Designing a minibinder against a Flavobacterium DUF4469 protein

The starting design is an 86-residue helical minibinder that lays two helices across the beta strands of its target, a DUF4469 domain-containing protein from Flavobacterium. All structures here are modelled, and every effect on binding is a computational judgment of the predicted interface, not a measurement.

Target sequence: MKKFETKIINVTLPAANSTVDSTSIKLPDGKVIGIAQVNTGNTSGEIINLSILNNGNEVLSPSDLSFSKQQPGGGFLNSLRPVDFEGGYEYNIRLSAYTPSRANNITVQVLFAVVTNQDSSKC

Starting design: SEESEEERIKREIRRVVVGGMRSFIRYLRKKLDDIDIEELEKILIKQFALRYLFAMGYTDEEAEKLSEEEKDKVVEELEEEYKKSQ

The predicted pose of the binder on its target:
């Protein structure tokens, strides 16, 4: 029997002297079928690329992310990104920028939706 | 009744968070023909409460320090907003 699971992770790109930062996460066994993301700190509205890699192989293209300008009152945009790749591995979640510095740390919260291949724990 | 600027901002953040949750559920329904929507909603509302806190400016540490009662209130308010938007 398949189960539905979620994982959530925050990845931060520092404000100063940083063009790239990443965090690794092990995703549950199963098929990763969706990603929802939100972000804070990008007050200038510059392009920040989100990519996901497994052993250097991109499973999510870095050109797929655009950040909206944050506004008082909850101007966050939830971006839905359809995906279809296997979980069960360690993935590197990477943020990259075209500029070396910005006004604030930029944090992206990524939610993964995974359909688990494992049956219930009867075995 | 009269709503403060702060309360208006909180309500708008709840609306945006719920909107994102609804869009994500709509997508997942297309991908999974046999998914239990009620169970999916239960799982996701708790995760999207974290998005609300994130949008309100909480760090992970600050969110971890919230009492269970405070976390439950966030979930309850999001559930109310989600039901109103249907």
């Amino acid at each position: 029997m398949k189960k539905f699971e979620t994982k959530i992770i925050n990845v931060t790109l520092p404000a100063a002297n940083s063009t790239v930062d990443s965090t690794s996460i092990k995703l549950p066994d199963g098929k990763v079928i969706g990603i929802a993301q939100v972000n804070t700190g990008n007050t200038s509205g510059e392009i920040i690329n989100l990519s996901i890699l497994n052993n250097g192989n991109e499973v999510l293209s870095p050109s797929d992310l655009s950040f909206s300008k944050q506004q008082p009152g909850g101007g966050f945009l939830n971006s839905l990104r359809p995906v279809d790749f296997e979980g069960g591995y360690e993935y590197n979640i990477r943020l990259s920028a075209y500029t070396p510095s910005r006004a604030n740390n930029i944090t992206v919260q990524v939610l993964f939706a995974v359909v688990t291949n494992q049956d219930s724990s009867k075995c | 009744s009269e709503e403060s600027e702060e309360e208006r901002i909180k309500r708008e953040i709840r609306r945006v968070v719920v909107g994102g949750m609804r869009s994500f559920i709509r997508y997942l329904r297309k991908k999974l023909d046999d998914i239990d929507i009620e169970e999916l909603e239960k799982i996701l509302i708790k995760q999207f409460a974290l998005r609300y806190l994130f949008a309100m400016g909480y760090t992970d540490e600050e969110a971890e320090k919230l009492s269970e009662e405070e976390k439950d209130k966030v979930v309850e308010e999001l559930e109310e907003e989600y039901k109103k938007s249907q």

On the binder's first helix, F24 rests on target G34, A36, L80, L111 and A113, while Y27 hydrogen bonds to the backbone of target I33. Binder L28, I35, L40 and I43 surround target F4. The second helix runs past target T6, I8 and V38, and D60 on the third hydrogen bonds to target N10. Mutations always refer to the binder, and each mutant is built from, and compared with, the best design so far.

1. What does V16A+L50P+F54L do? It comes out behind in the prediction. The model cannot place it reliably, so its new contacts are unknown. V16 lay against target F76, L50 against target I8, and F54 across target V38, N39, T40, T107 and Q109. Smaller side chains may cover less surface, and proline tends to disrupt helices, but the effects cannot be separated.

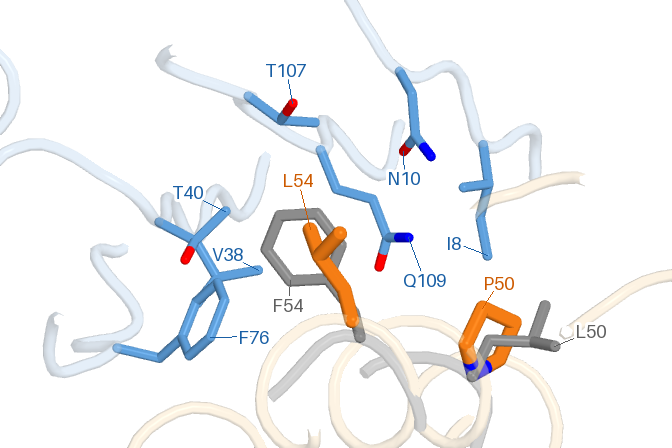
F54L and L50P near target I8, V38, T40 and Q109, with old side chains in gray, new ones in orange and target residues in blue. The close-ups each come from a single predicted structure, whose polar contacts are dashed; the text counts only contacts that most of the models share.

2. How does V17N+S23T+F54R fare? It underperforms in silico, with no dependable bound structure. V17 only grazed target N78, and S23 had no consistent partner. F54R replaces a broad aromatic contact with a flexible, charged side chain, making it a plausible but unproven cause.

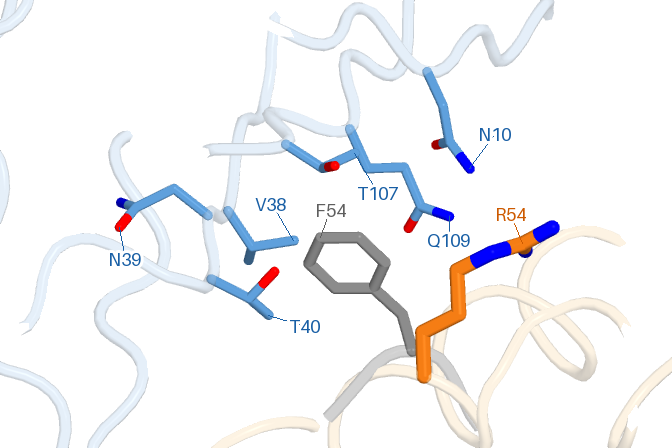
F54R, laid onto the earlier pose, near target V38, T40, T107 and Q109.

3. What about F24Y+L32M+F48W+A55N? The prediction puts it behind and leaves its placement uncertain. All these positions made nonpolar contacts: F24 around target A36, L32 with target I33 and V115, F48 with target L111, and A55 with target F76. Added bulk or polarity could disturb any of them.

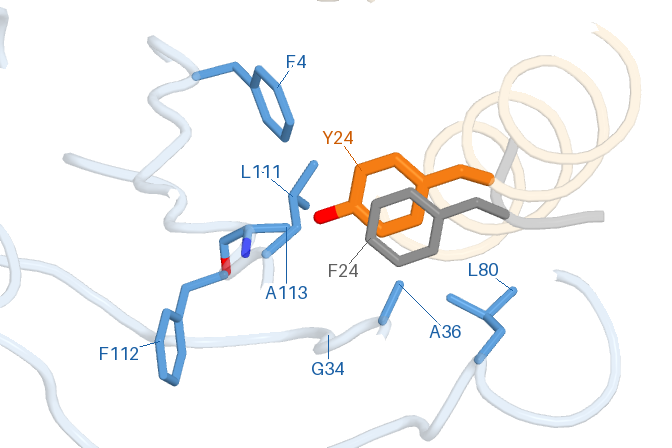
F24Y near target G34, A36, L80, L111 and A113.

4. Where does E12M+I13L+L40D land? It falls behind in the prediction, without a trustworthy pose. E12 brushed target G73, I13 rested on it, and L40 lay against target F4. Burying aspartate's charge beside an aromatic ring is usually costly, so L40D is the likeliest suspect.

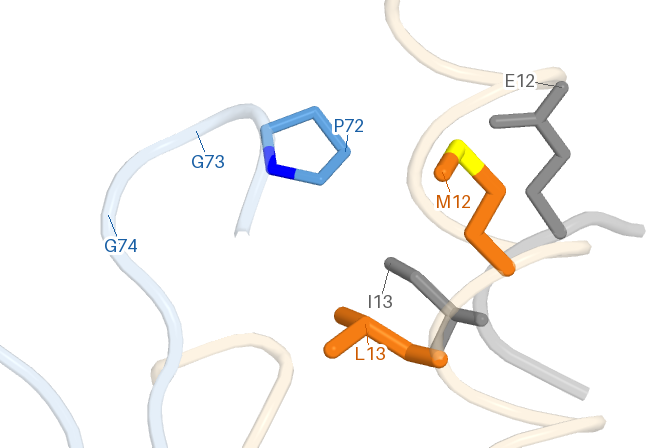
I13L and E12M near target P72, G73 and G74.

5. What happens with Q47S? It comes out ahead in the prediction and becomes the best design so far. On the second helix, glutamine pressed against target T6 and L111, whereas serine hydrogen bonds to T6. A short polar side chain seems to suit this close approach to the strand.

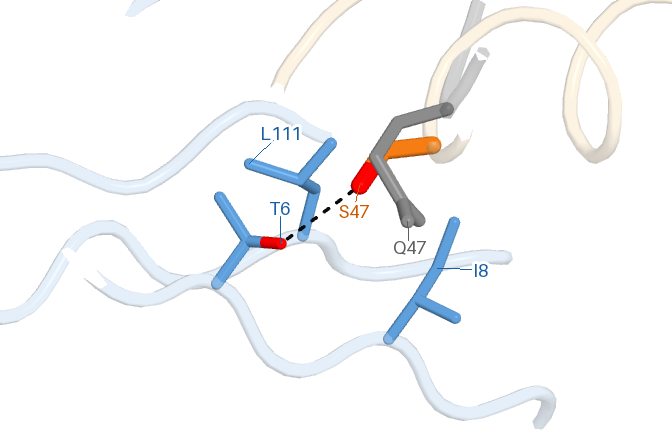
Q47S near target T6, I8 and L111.

6. How does R51Y compare? It underperforms in silico. Arginine, one turn along from S47, hydrogen bonded to target A36, N78 and Q109. Tyrosine bonds to the backbone of target A36, Q37, Q109 and L111 and lies against target V38 and F76, while binder F24 and F48 pick up contacts. These changes do not explain the result: a busier interface need not be a better one.

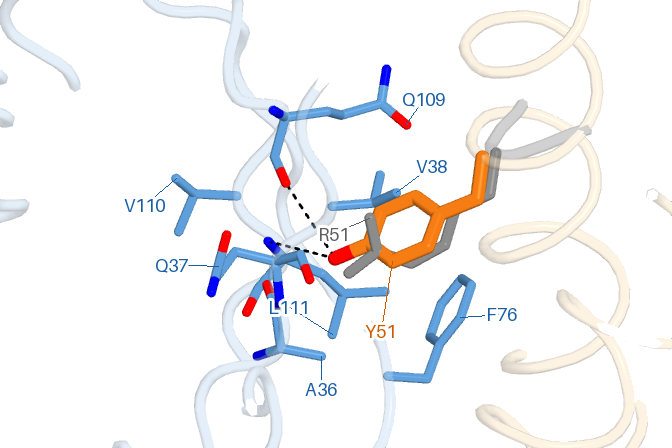
R51Y near target A36, Q37, V38, F76, Q109 and L111.

7. What comes of G19L+E41L+L50Q+R51I? It outperforms in silico by a wide margin and is carried forward whole. I51 exchanges arginine's hydrogen bonds for packing against target V38, F76, Q109 and L111, a largely nonpolar patch that may suit a compact hydrocarbon. Q50 still meets target I8, L19 skims target L77, and L41 has no regular partner. Binder D33 also gains a salt bridge to target K2. Replacing glycine could steady the first helix too, so no single mutation earns the credit.

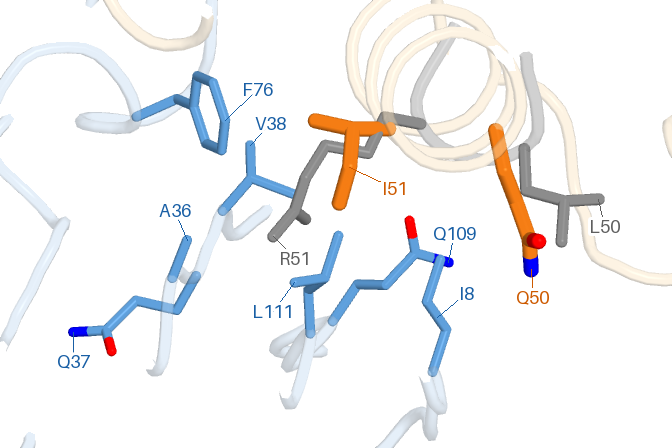
R51I and L50Q near target I8, V38, F76, Q109 and L111.

8. What is the effect of V16W+M21L+Q50H+D60Y? It comes out far behind in the prediction. Position 16 shifts from target L77 to V38 and P72, while positions 21 and 50 keep their partners. Y60 loses the hydrogen bond to target N10, and binder D33 loses its salt bridge. The missing polar contacts or tryptophan's bulk could be responsible.

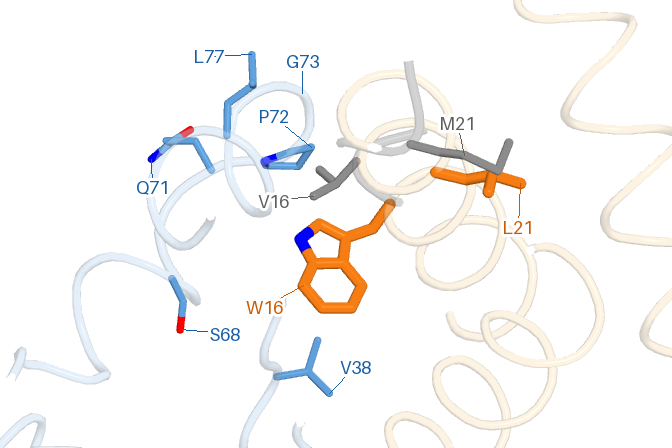
V16W and M21L near target V38, Q71, P72 and L77.

9. How does L28I+L32M+D34S+F54S turn out? It underperforms badly in silico, and no reliable pose emerges. L28 and L32 covered target I33, and D34 paired with target K2 through its backbone, which serine could in principle also do. Serine at 54 cannot span the surface that phenylalanine covered, though that loss is not tested alone.

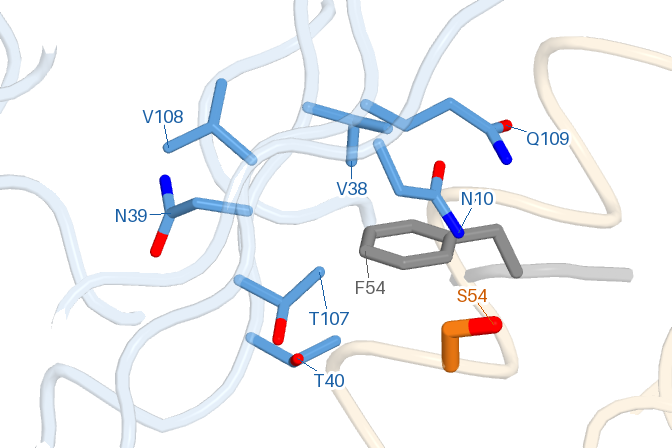
F54S, laid onto the earlier pose, near target V38, T40, T107 and Q109.

10. What does I35V+L40M+A55L bring? It comes out ahead in the prediction, and all three mutations are kept. Loop position 35 moves from target F4 to K2, M40 stays on target F4, and binder I43 gains target T6. Where A55 touched target G73, leucine reaches target V38 and G75, perhaps filling nonpolar space at the end of the second helix.

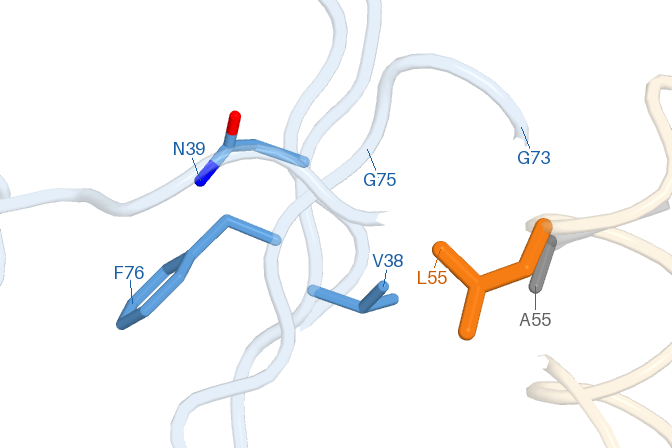
A55L near target V38, G73, G75 and F76.

11. Does V17K change the outcome? Yes, it falls far behind in the prediction. Valine, on the first helix, only grazed target L77, and lysine finds no lasting partner. So small a contact change does not explain the drop. One possibility is that a charge is poorly tolerated near this nonpolar residue.

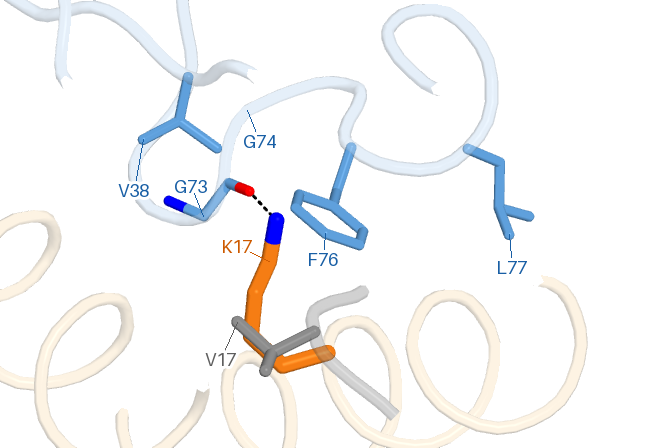
V17K near target V38, F76 and L77.

12. And V16A? It comes out about level in the prediction and is not adopted. Valine rested on target Q71 and L77, while alanine just brushes target G73 and L77. Binder F24 also loses target A36. These contacts appear to contribute little.

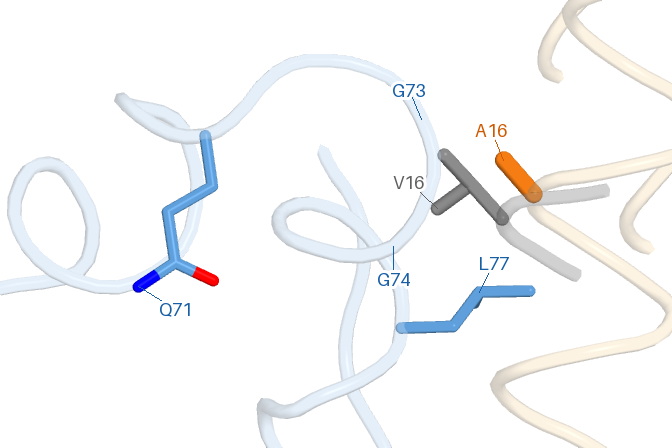
V16A near target Q71, G73 and L77.

13. How does I13F+S47M+L55I perform? It underperforms heavily in silico. F13 reaches target F67, K69 and P72, and I55 keeps target V38 but trades G75 for F67 and K69. M47 lies on target T6, I8 and L111 without serine's hydrogen bond, and binder F24 and Y27 lose packing. Extra bulk may displace the helices, consistent with the earlier advantage of a small residue at 47.

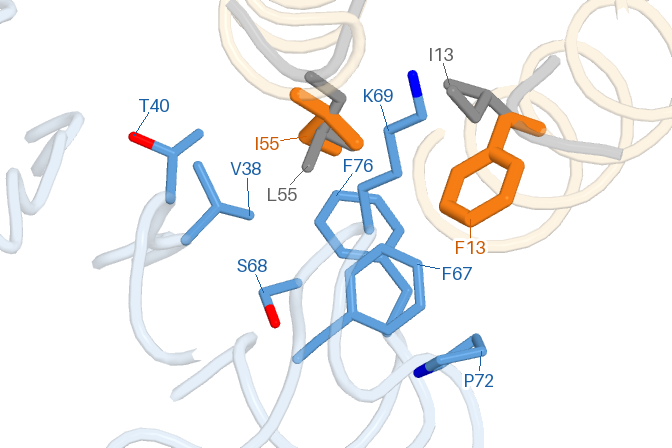
L55I and I13F near target V38, F67, K69 and P72.

14. What follows from D36V+L44K+F48W+Q50K? The prediction places it far behind and cannot settle how it sits. D36 hardly touched target M1, but L44, F48 and Q50 lay on target F4, L111 and I8, respectively. Lysines beside nonpolar residues and a larger ring at 48 are all possible liabilities.

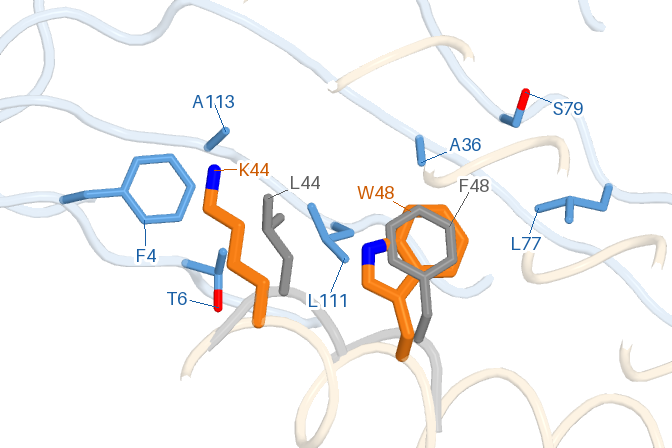
L44K and F48W, laid onto the earlier pose, near target F4, T6 and L111.

15. What does L55Q do? It comes out far behind in the prediction. Glutamine keeps target V38 but loses G75. Further away, binder F24 loses target A36 and L111, and Y27 loses its bond to the backbone of target I33. A polar amide seems ill suited to leucine's site, and may shift the whole binder.

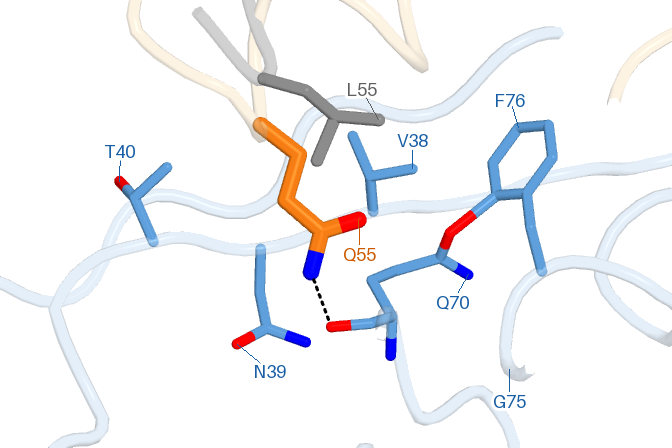
L55Q near target V38, G75 and F76.

16. Where does V16A+S23E+F24M stand? It roughly ties in silico and is set aside. A16 only skims target Q71 and L77, while E23 hydrogen bonds to target S79 and rests on L80. M24 retains just target L80 from phenylalanine's broad footprint. The new bond could be offsetting a loss, or neither change may matter much.

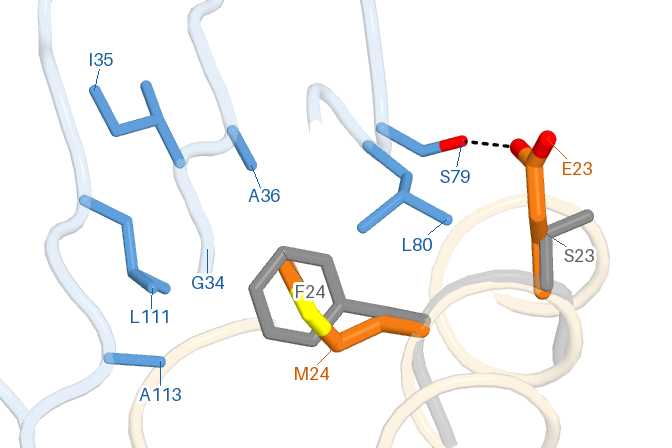
F24M and S23E near target A36, S79, L80 and L111.

17. Does I45F make a difference? The prediction is essentially unchanged, so I45 stays. Although it sits on the second helix, neither side chain makes a sustained contact with the target, which probably explains the tolerance.

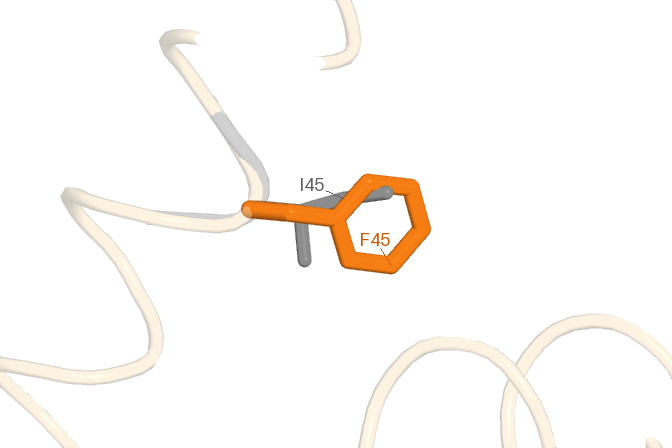
I45F, with no target residue close enough to be drawn.

18. How about R8L+L28V+L55N? It underperforms sharply in silico. Position 8 stays off the interface, and V28 loses target F4 and scarcely reaches I33. N55 swaps packing on target V38 and G75 for a hydrogen bond to Q109. Binder F24 slides from target A36, L111 and A113 toward I33, and S47 gains packing on target T6. The result echoes L55Q, though shortening L28 may contribute.

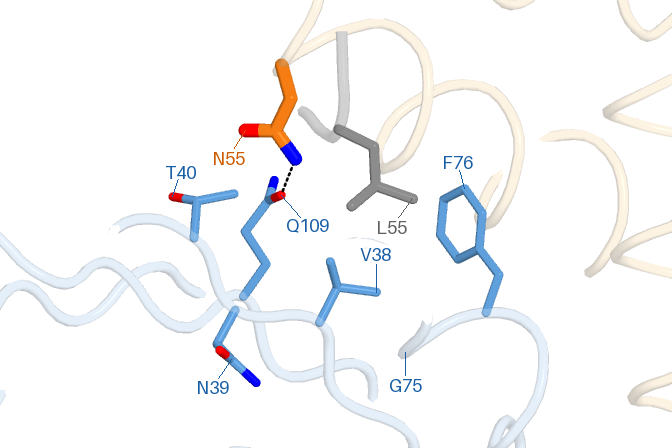
L55N near target V38, G75, F76 and Q109.

19. What does F24M do alone? It comes out about even in the prediction, and F24 remains. Methionine keeps target L80 but gives up G34, I35, A36, L111 and A113. The contacts do not explain this tolerance, but it suggests that E23 was not needed as compensation in mutant 16.

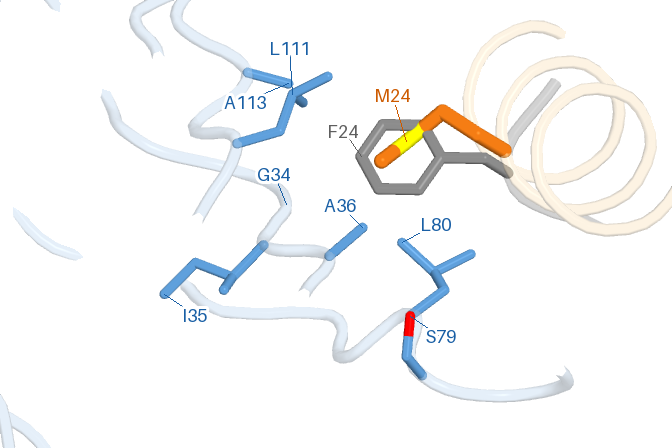
F24M near target G34, A36, L80, L111 and A113.

The best design overall is mutant 10, which carries G19L+I35V+L40M+E41L+Q47S+L50Q+R51I+A55L. It comes out far ahead of the start in the prediction, with a confidently modelled interface.

Final design: SEESEEERIKREIRRVVVLGMRSFIRYLRKKLDDVDIEEMLKILIKSFAQIYLFLMGYTDEEAEKLSEEEKDKVVEELEEEYKKSQ

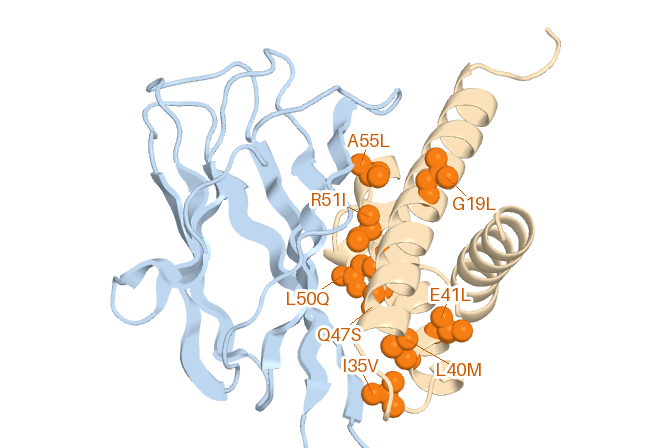
The final complex, with the target in pale blue, the binder in pale orange and side chains that differ from the start as orange spheres.

The predictions favor a mostly nonpolar binder face with a few well-placed polar groups. On the second helix, the clearest preferences are a small hydrogen-bonding serine at 47, facing target T6, and leucine over glutamine at 55, beside target V38 and G75. Evidence from combined mutations also supports a compact hydrophobe at 51, on target V38 and L111, and keeping phenylalanine at 54, across target V38 to T40, T107 and Q109.

The favored design covers target F4 with nonpolar binder residues 28, 40, 43 and 44, and target L111 with F48. It keeps hydrogen bonds from binder Y27, D34 and D60 to target I33, K2 and N10, respectively. There is latitude for alanine at 16, methionine at 24 and phenylalanine at 45. The predictions argue against lysine at 17, tyrosine at 51 and polar amides at 55, and less directly against proline in the second helix or charges facing target F4.